# Mutations in a minibinder against Bacteroidota RecF

The target was RecF from Bacteroidota, a DNA replication and repair protein, and the sequence used may represent one domain of it. The site was a mostly helical surface bordered by loops, addressed by a 65-residue minibinder.

Target sequence: MAFHLSRLTLFQFRNHREAEVDLGPEVNCFVGPNGVGKTNLLDAVHYLSLAKSYFDPVDSHNILHGEDLFMVQGVMCTAEGDDAILCSVRAGQRKILSRNRKEYDRLADHVGRYPMVMITPYDGQLILEGSEVRRRFLDGLIAQFDRGYLDALIRYNRAMAQRNTMLKRFAEQGGGSLELLEPWDEQLITHGSTVFEVRRTFMQELVPLLALHYAGISAGPEQVALEYRSALEATPLRTLLHQAWDRDRMAGHTTQGVHKDDLVFSINGQPLKRYGSQGQQKTYLIALKLAQFDLTQQRSGQRPILLLDDIFDKIDPQRMRHLLKLLSGQRFGQVLITDTDASRLHAALDGLDLDVRFFHLDHDTPLTREKVERTVA

Starting binder sequence: MSEEDELFDLLAIAVQNGTKEDFEKFKKKYESYEADDETKNQMDYLLEILKGFSIVETYVEYYRS

Computed backbone of the complex, before any changes:
């Protein structure tokens, strides 16, 4: 099913005292200097989808300084008609979310109606940071589609907290036995084996999509890969826990299990972090997030809004044009783009069969409904 | 049952059932409980997963009576 956001209205949201934008169904470009509020517009769209900020989980932090409330409103055009969505936050009060002037009893009833995928500069953390960041990404992606997986993660993390508490006691006081850990070890084995098998199977869907999108953007000869790395591939978790008993007891924590898994990003058979240029790293991350887009559409039947926040910095013009060309077949529905440089977006979009709208932001002139493209004063 | 066990159980129930009462119980316990480092680490991991969803409920922000 297809939908698009036709109107976005902000009141006292972040740095936007007032803003009102009529959006096109395809490509919408928000351009202007850094700090003018481009990213905050995309975050407002995120609020319409998930009733929370992508960047700051504390709702009151997103109220314009000196004020006590914000409102974000949007009109979602669907196959069945228009939906008016309002999210309102007042300091010290509960968040209000309504659809067509009817307040939701549960925010959960809203989630999934208007899916979106955000691509931001912060995605670089997947390459630069430790394995936990990559595990969070993978777990978050799988858990969207698999409630049983999320339950297995909760049960696994519970067992690990209890096991580590026992191991710290053993390390501090001496003694301890493998038999004392058995109740927690059985939970780790049961739920950890589930986590491993689901992760491994999910990679069969994710990896081909990543490779497809990378090739479409780069059009070059380099080949990318993504490998799920787990000790459970070679050895059952029961055996790993048994073999690690002495090490775990002395260390005071669990050193084996799916909480040690990683994703290995590579280009031409070598680690992406070390051997990928900044442009290649960005292209890889964009391709990975487009694979997420495809899986979201396949599993939910809903084409997400694609939010591209300042991603074209340090991408060469050819790759930028290839990415934007992927949009031209209506494959990606509605897209919102932020960038500082309107001229490079114009050049990269030139000759593509797309409905493209430009919105120019500056600190002195609020956005209004009456203009699709504005001359910066 | 330990307070740590109760916290994980409340989260699992809230995720499984999805009712406002279940999320309210988890949120109240989570806000009032000062977890040890191990419980905090594991819970923070799970909450980051839940907050990162693009199409699944962000349960810690939800309820309305």
């Amino acid at each position: 099913m297809a939908f698009h956001l036709s109107r976005l209205t902000l009141f006292q949201f972040r740095n936007h005292r007032e803003a009102e934008v009529d959006l096109g169904p395809e490509v919408n470009c928000f351009v202007g200097p850094n700090g003018v509020g481009k990213t905050n517009l995309l975050d407002a769209v995120h609020y319409l989808s998930l009733a929370k900020s992508y960047f700051d989980p504390v709702d009151s932090h997103n109220i314009l300084h000196g004020e006590d409330l914000f409102m974000v409103q949007g009109v979602m055009c669907t196959a069945e008609g228009d939906d008016a969505i309002l999210c309102s936050v007042r300091a010290g009060q509960r968040k209000i979310l309504s659809r067509n002037r009817k307040e939701y009893d549960r925010l959960a009833d809203h989630v999934g109606r208007y899916p979106m995928v955000m691509i931001t500069p912060y995605d670089g953390q997947l390459i630069l940071e430790g394995s936990e960041v990559r595990r969070r990404f993978l777990d978050g992606l799988i858990a969207q589609f698999d409630r049983g997986y999320l339950d297995a993660l909760i049960r696994y993390n519970r067992a690990m907290a209890q096991r580590n508490t026992m191991l710290k006691r053993f390390a501090e006081q001496g003694g301890g036995s493998l038999e004392l850990l058995e109740p927690w070890d059985e939970q780790l084995i049961t739920h950890g084996s589930t986590v491993f098998e689901v992760r491994r199977t999910f990679m069969q869907e994710l990896v081909p999509l990543l490779a497809l999108h990378y090739a479409g953007i780069s059009a070059g000869p380099e080949q990318v890969a993504l490998e799920y790395r787990s000790a459970l591939e070679a050895t059952p978790l029961r055996t790993l826990l048994h073999q690690a008993w002495d090490r775990d007891r002395m260390a005071g924590h669990t050193t084996q299990g799916v909480h040690k898994d990683d994703l290995v990003f590579s280009i031409n058979g070598q680690p992406l972090k070390r051997y990928g240029s900044q442009g290649q790293q960005k292209t890889y991350l964009i391709a990975l997030k487009l694979a997420q887009f495809d899986l979201t559409q396949q599993r939910s039947g809903q084409r997400p809004i694609l939010l591209l926040d300042d991603i074209f910095d340090k991408i060469d013009p050819q790759r930028m044009r290839h990415l934007l060309k992927l949009l031209s077949g209506q494959r990606f529905g509605q897209v919102l783009i932020t960038d500082t440089d309107a001229s490079r977006l114009h050049a990269a979009l030139d000759g593509l069969d797309l409905d493209v709208r430009f919105f120019h932001l500056d600190h002195d002139t609020p956005l209004t409904r009456e203009k699709v493209e504005r001359t910066v004063a | 049952m330990s307070e740590e066990d109760e916290l994980f159980d409340l989260l699992a129930i809230a995720v499984q059932n999805g009712t406002k009462e279940d999320f309210e119980k988890f949120k109240k316990k989570y806000e009032s409980y000062e977890a040890d480092d191990e419980t905090k680490n594991q819970m923070d991991y799970l909450l980051e997963i839940l907050k990162g969803f693009s199409i699944v409920e962000t349960y810690v922000e939800y309820y309305r009576s």

In the starting model, the binder's first and third helices lay against hydrophobic target residues, including Leu150, Leu153 and Ile154, with the charged Arg136, Asp139 and Arg158 around them. All structures were predicted, and every binding outcome was computed from those models rather than measured.

Each mutant was built on the current lead, initially the starting design, and compared with it. Mutations always refer to the binder.

## p.Gln42Ile and p.Val56Ala

Binder Gln42, in the third helix, packed against target Asn157, Met160 and Ala161, while Val56, in the C-terminal loop, had no stable contact. The pair was predicted to hurt binding and was dropped.

The mutant could not be placed reliably on the target. A branched, nonpolar isoleucine may suit the neighbourhood of Asn157 less well than glutamine, though the two mutations were not separated.

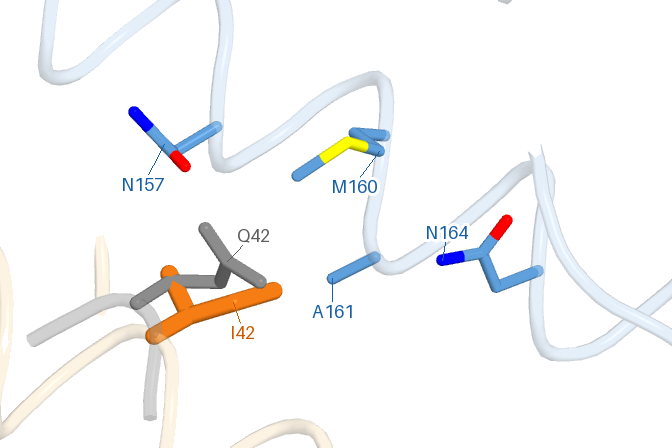
Close-up of p.Gln42Ile by target Asn157, Met160, Ala161 and Asn164, with the old side chain gray, the new one orange and target residues blue. The close-ups each come from a single predicted structure, whose polar contacts are dashed; the discussion ignores those that don't recur across predictions.

## p.Ser2His, p.Lys27Glu, p.Tyr62Phe and p.Arg64Ala

Near the binder's ends, Ser2 grazed target Gln162 and Tyr62 grazed target Arg94. Binder Lys27, in the second helix, and Arg64 had no lasting partners. Predicted affinity stood below that of the current lead, which was kept.

No dependable binding mode emerged, and such marginal contacts did not explain the loss.

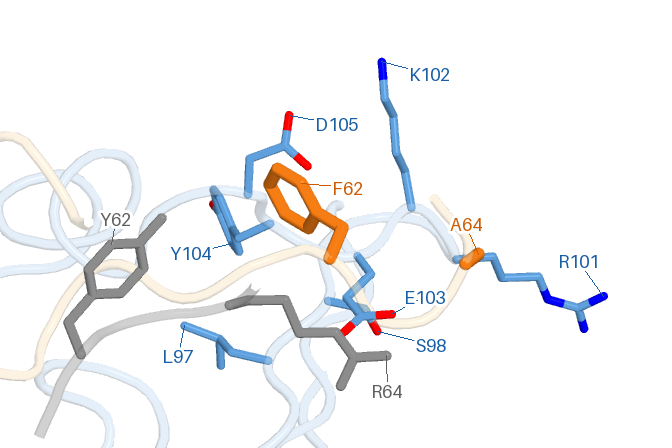
Superposed view of p.Tyr62Phe and p.Arg64Ala near target Leu97, Arg101, Tyr104 and Asp105.

## p.Glu4Asp and p.Tyr45His

Binder Glu4, in the first helix, only brushed target Gln162. Tyr45, in the third, packed on target Glu132 and Arg136 and hydrogen-bonded to Asp139. After these mutations the computed affinity was lower, and neither was retained.

The mutant's position was uncertain. Histidine is shorter than tyrosine and may not reach Asp139 while covering Arg136, making it the likelier, though unproven, cause.

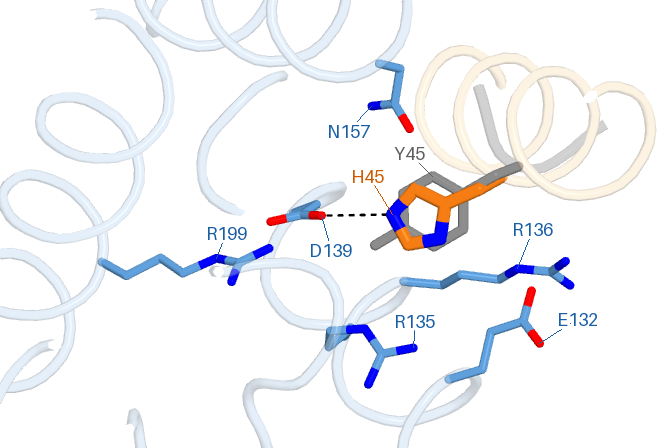
Close-up of p.Tyr45His among target Glu132, Arg135, Arg136 and Asp139.

## p.Ala12Gly, p.Gly52Gln, p.Ile55Pro and p.Thr58Glu

Binder Ala12, in the first helix, rested on target Ile154, and Gly52, at the end of the third, had no regular partner. In the following loop, Ile55 skimmed target Leu50 and Val111, and Thr58 skimmed target Lys52. With all four adopted, the binder was predicted to bind more tightly, and this mutant became the current lead.

Gln52 hydrogen-bonded to the backbone of target Arg136. Pro55 settled on target Leu107, Ala108 and Val111, and Glu58 formed a salt bridge with target Arg94. Binder Ser54 gained a backbone hydrogen bond to target Lys52, while Gly12 kept only faint contact with Ile154. A stiffer, better-anchored loop plausibly helped, but no single mutation could be credited.

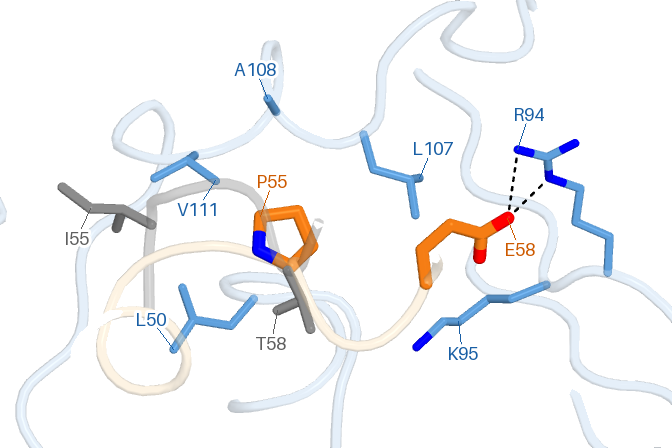
Superposed view of p.Ile55Pro and p.Thr58Glu with target Arg94, Leu107, Ala108 and Val111.

## p.Lys20Glu and p.Glu57Gly

Binder Lys20, in the second helix, lay on target Asp105 and hydrogen-bonded to its backbone. Glu57, in the loop, made salt bridges with target Lys52 and Lys95. The models indicated that taking on both mutations would likely enhance engagement, and they were carried forward.

Glu20 packed on target Arg94 and Leu107, while Gly57 had no persistent contact. Binder Gln42 gained hydrogen bonds to target Asn157, and Tyr45 to the backbone of target Arg135. Binder Glu38 lost its hold on target Asn164, and Glu58 stopped packing on Arg94. An acid beside Arg94 and a more flexible loop may have let the helices seat better, outweighing the lost salt bridges.

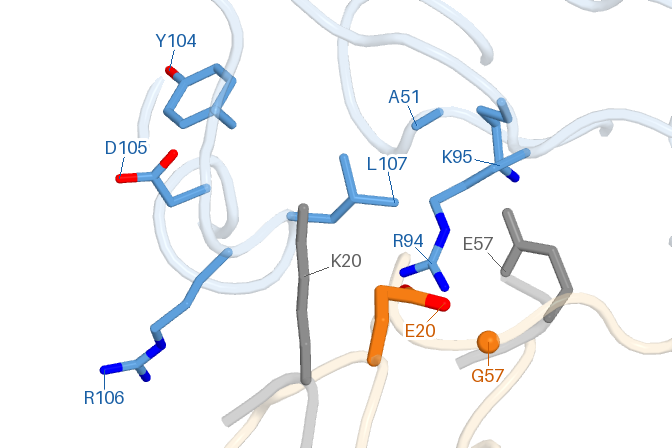
Close-up of p.Lys20Glu and p.Glu57Gly near target Arg94, Lys95, Asp105 and Leu107.

## p.Ile49Leu and p.Arg64Trp

Binder Ile49, in the third helix, packed on target Asp139, and Arg64 remained free of steady contact. Adding these mutations was expected to make binding weaker, so the current lead stayed.

Leu49 still met Asp139 and Trp64 found no partner, but the binder shifted. Gains included a salt bridge from binder Glu20 to target Arg94 and packing of binder Phe53 on target Gly140. However, binder Asp5, Val15 and Asn17 lost their contacts with target Gln162, Leu150 and Arg106, respectively. Leucine's different branching may have nudged the first helix out of place.

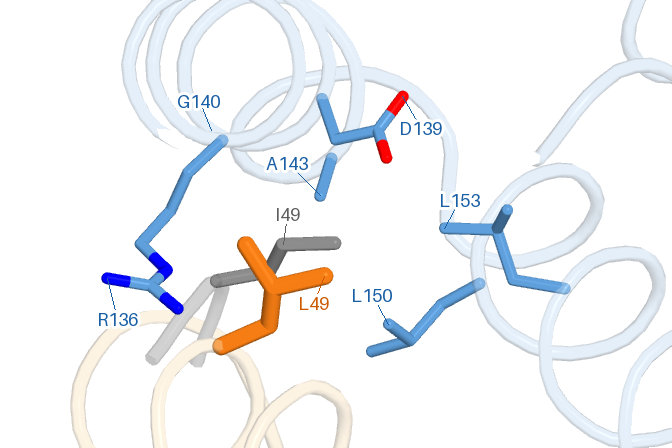
Close-up of p.Ile49Leu by target Arg136, Asp139, Gly140 and Leu153.

## p.Val15Ile, p.Tyr45Asp, p.Ile49Gln and p.Lys51Asp

Binder Val15, in the first helix, sat on target Leu150 and Ile154. In the third helix, Tyr45 packed on target Glu132, Arg135 and Arg136, hydrogen-bonding to both arginine backbones and to Asp139. Ile49 also met Asp139, and Lys51 touched target Pro57 and made a backbone hydrogen bond with target Lys52. In the prediction, this set hurt binding severely, and it was discarded.

No credible complex was obtained. Aspartate at position 45 removed the ring and put negative charge near Glu132 and Asp139, a plausible cause among several.

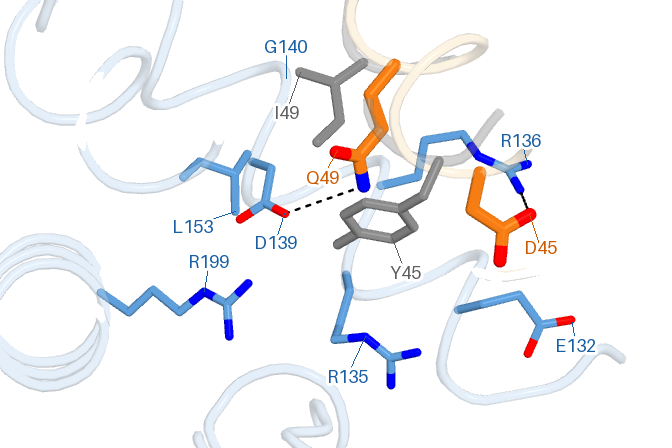
Close-up of p.Tyr45Asp and p.Ile49Gln near target Glu132, Arg135, Arg136 and Asp139.

## p.Leu46Tyr and p.Gln52Trp

Both positions lay in the binder's third helix, where Leu46 nestled against target Leu153, Ile154 and Asn157, and Gln52 hydrogen-bonded to the Arg136 backbone. Modelled affinity stood far below that of the current lead, and the pair was set aside.

The model gave no trustworthy placement. Either bulky ring could have crowded the interface and held the helix away from the target.

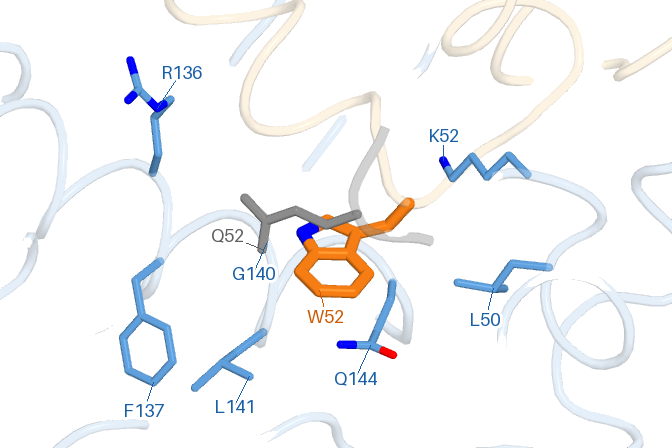
Superposed view of p.Gln52Trp near target Arg136, Phe137, Gly140 and Leu141.

## p.Phe8Tyr and p.Tyr45Asp

Binder Phe8, in the first helix, covered target Asn157, Arg158 and Ala161, while Tyr45 held its network around target Arg136 and Asp139. After both mutations the predicted affinity was much lower, and the current lead was unchanged.

The binding mode was unresolved. Adding a hydroxyl at position 8 was the milder change, so suspicion again fell on Asp45, although a tight fit around Phe8 could also have mattered.

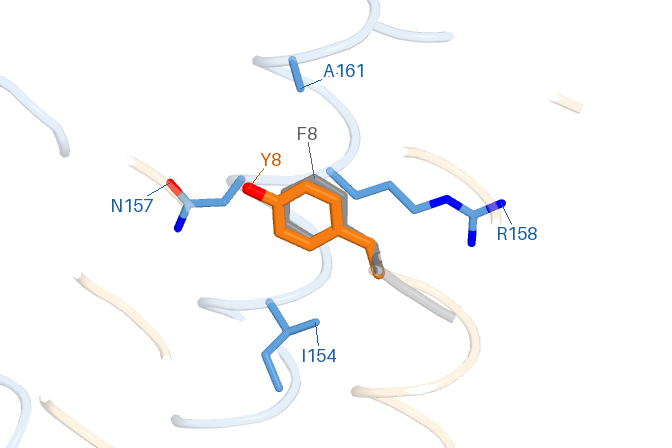
Close-up of p.Phe8Tyr against target Ile154, Asn157, Arg158 and Ala161.

## p.Gly12Val, p.Gln42Glu, p.Tyr45Asp and p.Pro55Thr

Binder Gly12 lightly touched target Ile154, and Gln42 hydrogen-bonded to target Asn157 while packing there and on Met160 and Ala161. Tyr45 lay by target Arg136 and Asp139, and Pro55 on target Leu107, Ala108 and Val111. With these mutations, the binder was predicted to bind far more loosely, and none was kept.

No reliable arrangement appeared. Besides the lost tyrosine, glutamate lacks glutamine's side-chain hydrogen-bond donor and threonine lacks proline's rigidity, so several anchors may have weakened together.

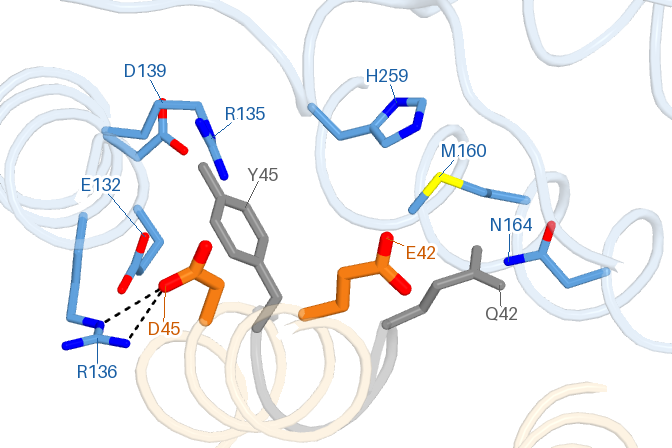
Close-up of p.Tyr45Asp and p.Gln42Glu near target Glu132, Arg136, Asp139, Met160 and Asn164.

## p.Asn17Asp and p.Leu50Ala

Binder Asn17, ending the first helix, and Leu50, in the third, made backbone hydrogen bonds with target Arg106 and Lys52, respectively. On taking these mutations, the binder's engagement was predicted to be greatly impaired, and they were abandoned.

The mutant could not be positioned with any certainty. Backbone bonds alone did not explain this, though the leucine may have supported the binder's own fold.

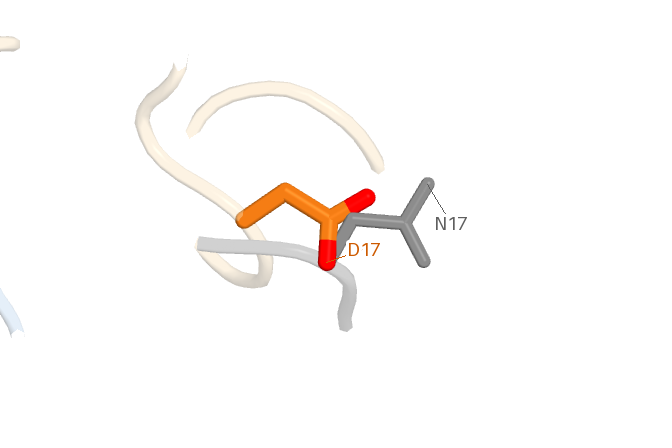
Close-up of p.Asn17Asp, with no target residue near enough to be drawn.

## p.Glu38Leu, p.Tyr45Lys, p.Phe53Ala and p.Pro55Ser

In the binder's third helix, Glu38 just reached target Asn164 and Lys168, and Tyr45 bonded to target Asp139. In the loop, Phe53 packed on target Ala143 and Gln144, and Pro55 on the patch around target Leu107. Adding the four mutations was expected to make binding much weaker, and they were not adopted.

The complex was poorly defined, plausibly because three packing rings vanished at once. With histidine, aspartate and lysine all in losing mutants, position 45 seemed to depend on tyrosine's shape and hydroxyl more than on charge, although it was never mutated alone.

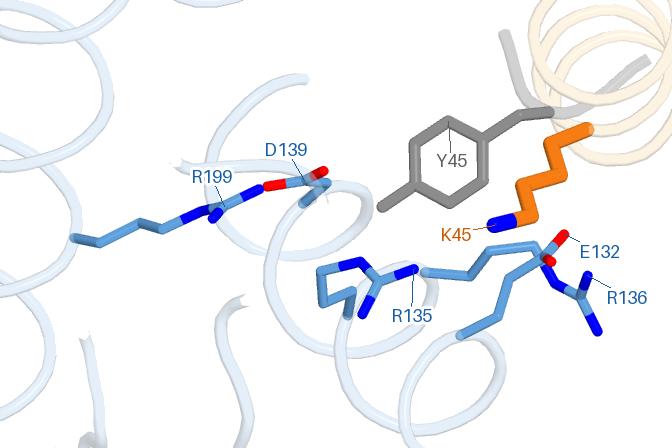
Superposed view of p.Tyr45Lys among target Glu132, Arg135, Arg136 and Asp139.

## p.Val56Tyr and p.Glu61Phe

In the binder's C-terminal loop, Val56 packed on target Ala108 and Glu61 glanced off target Val58. The pair was predicted to help binding, and this mutant became the current lead.

Tyr56 packed on target Leu107 and hydrogen-bonded to its backbone, while Phe61 covered target Pro57 and Val58. Binder Glu20 and Glu24 gained salt bridges with target Arg94. Pro55 gained a backbone hydrogen bond to target Lys95, and Ser54 lost its own to target Lys52. Aromatic rings probably suited these nonpolar edges, though their separate contributions were unknown.

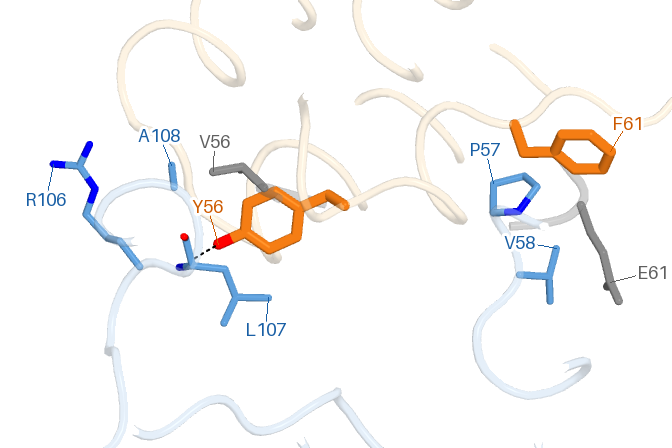
Close-up of p.Val56Tyr and p.Glu61Phe with target Pro57, Val58, Leu107 and Ala108.

## The resulting design

That mutant was the best overall, with a confidently modelled interface and far better predicted binding than the start. It carried p.Ala12Gly, p.Lys20Glu, p.Gly52Gln, p.Ile55Pro, p.Val56Tyr, p.Glu57Gly, p.Thr58Glu and p.Glu61Phe.

Final binder sequence: MSEEDELFDLLGIAVQNGTEEDFEKFKKKYESYEADDETKNQMDYLLEILKQFSPYGEYVFYYRS

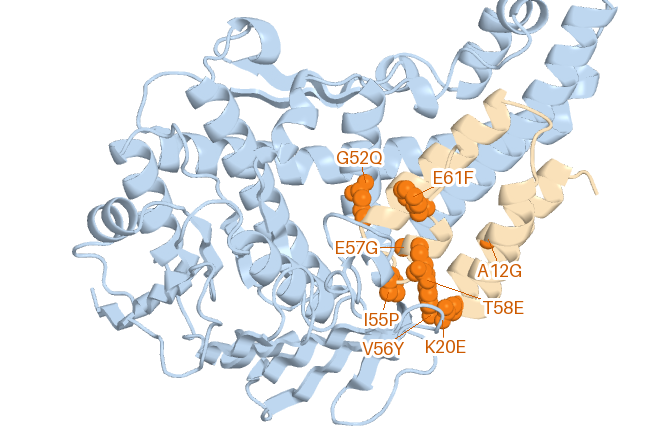
The whole final complex, with the target pale blue, the binder pale orange and side chains that differ from the start as orange spheres.

## What RecF wants from a binder

The predictions favored keeping the helical core. Binder Phe8, Val15 and Leu46 supplied hydrophobic packing along the target helix from Leu150 to Ala161, and Phe53 covered target Ala143 and Gln144. Binder Tyr45 and Ile49 met target Asp139, while glutamines at 42 and 52 hydrogen-bonded to target Asn157 and the Arg136 backbone.

At the edges, the models favored acids facing arginines: binder Asp5 and Asp9 at target Arg158, and Glu20 and Glu24 at target Arg94. They also favored rings in the binder's loop, with Pro55 and Tyr56 on target Leu107, and Phe61 on target Pro57 and Val58. Binder Glu58 ended close to target Asp59, a possible repulsion left unexplored.

The predictions argued against replacing binder Tyr45 or Gln42, enlarging positions 46 and 52 together, or trimming Leu50, Phe53 or Pro55. Because every mutant combined mutations, these preferences remain inferences about individual positions.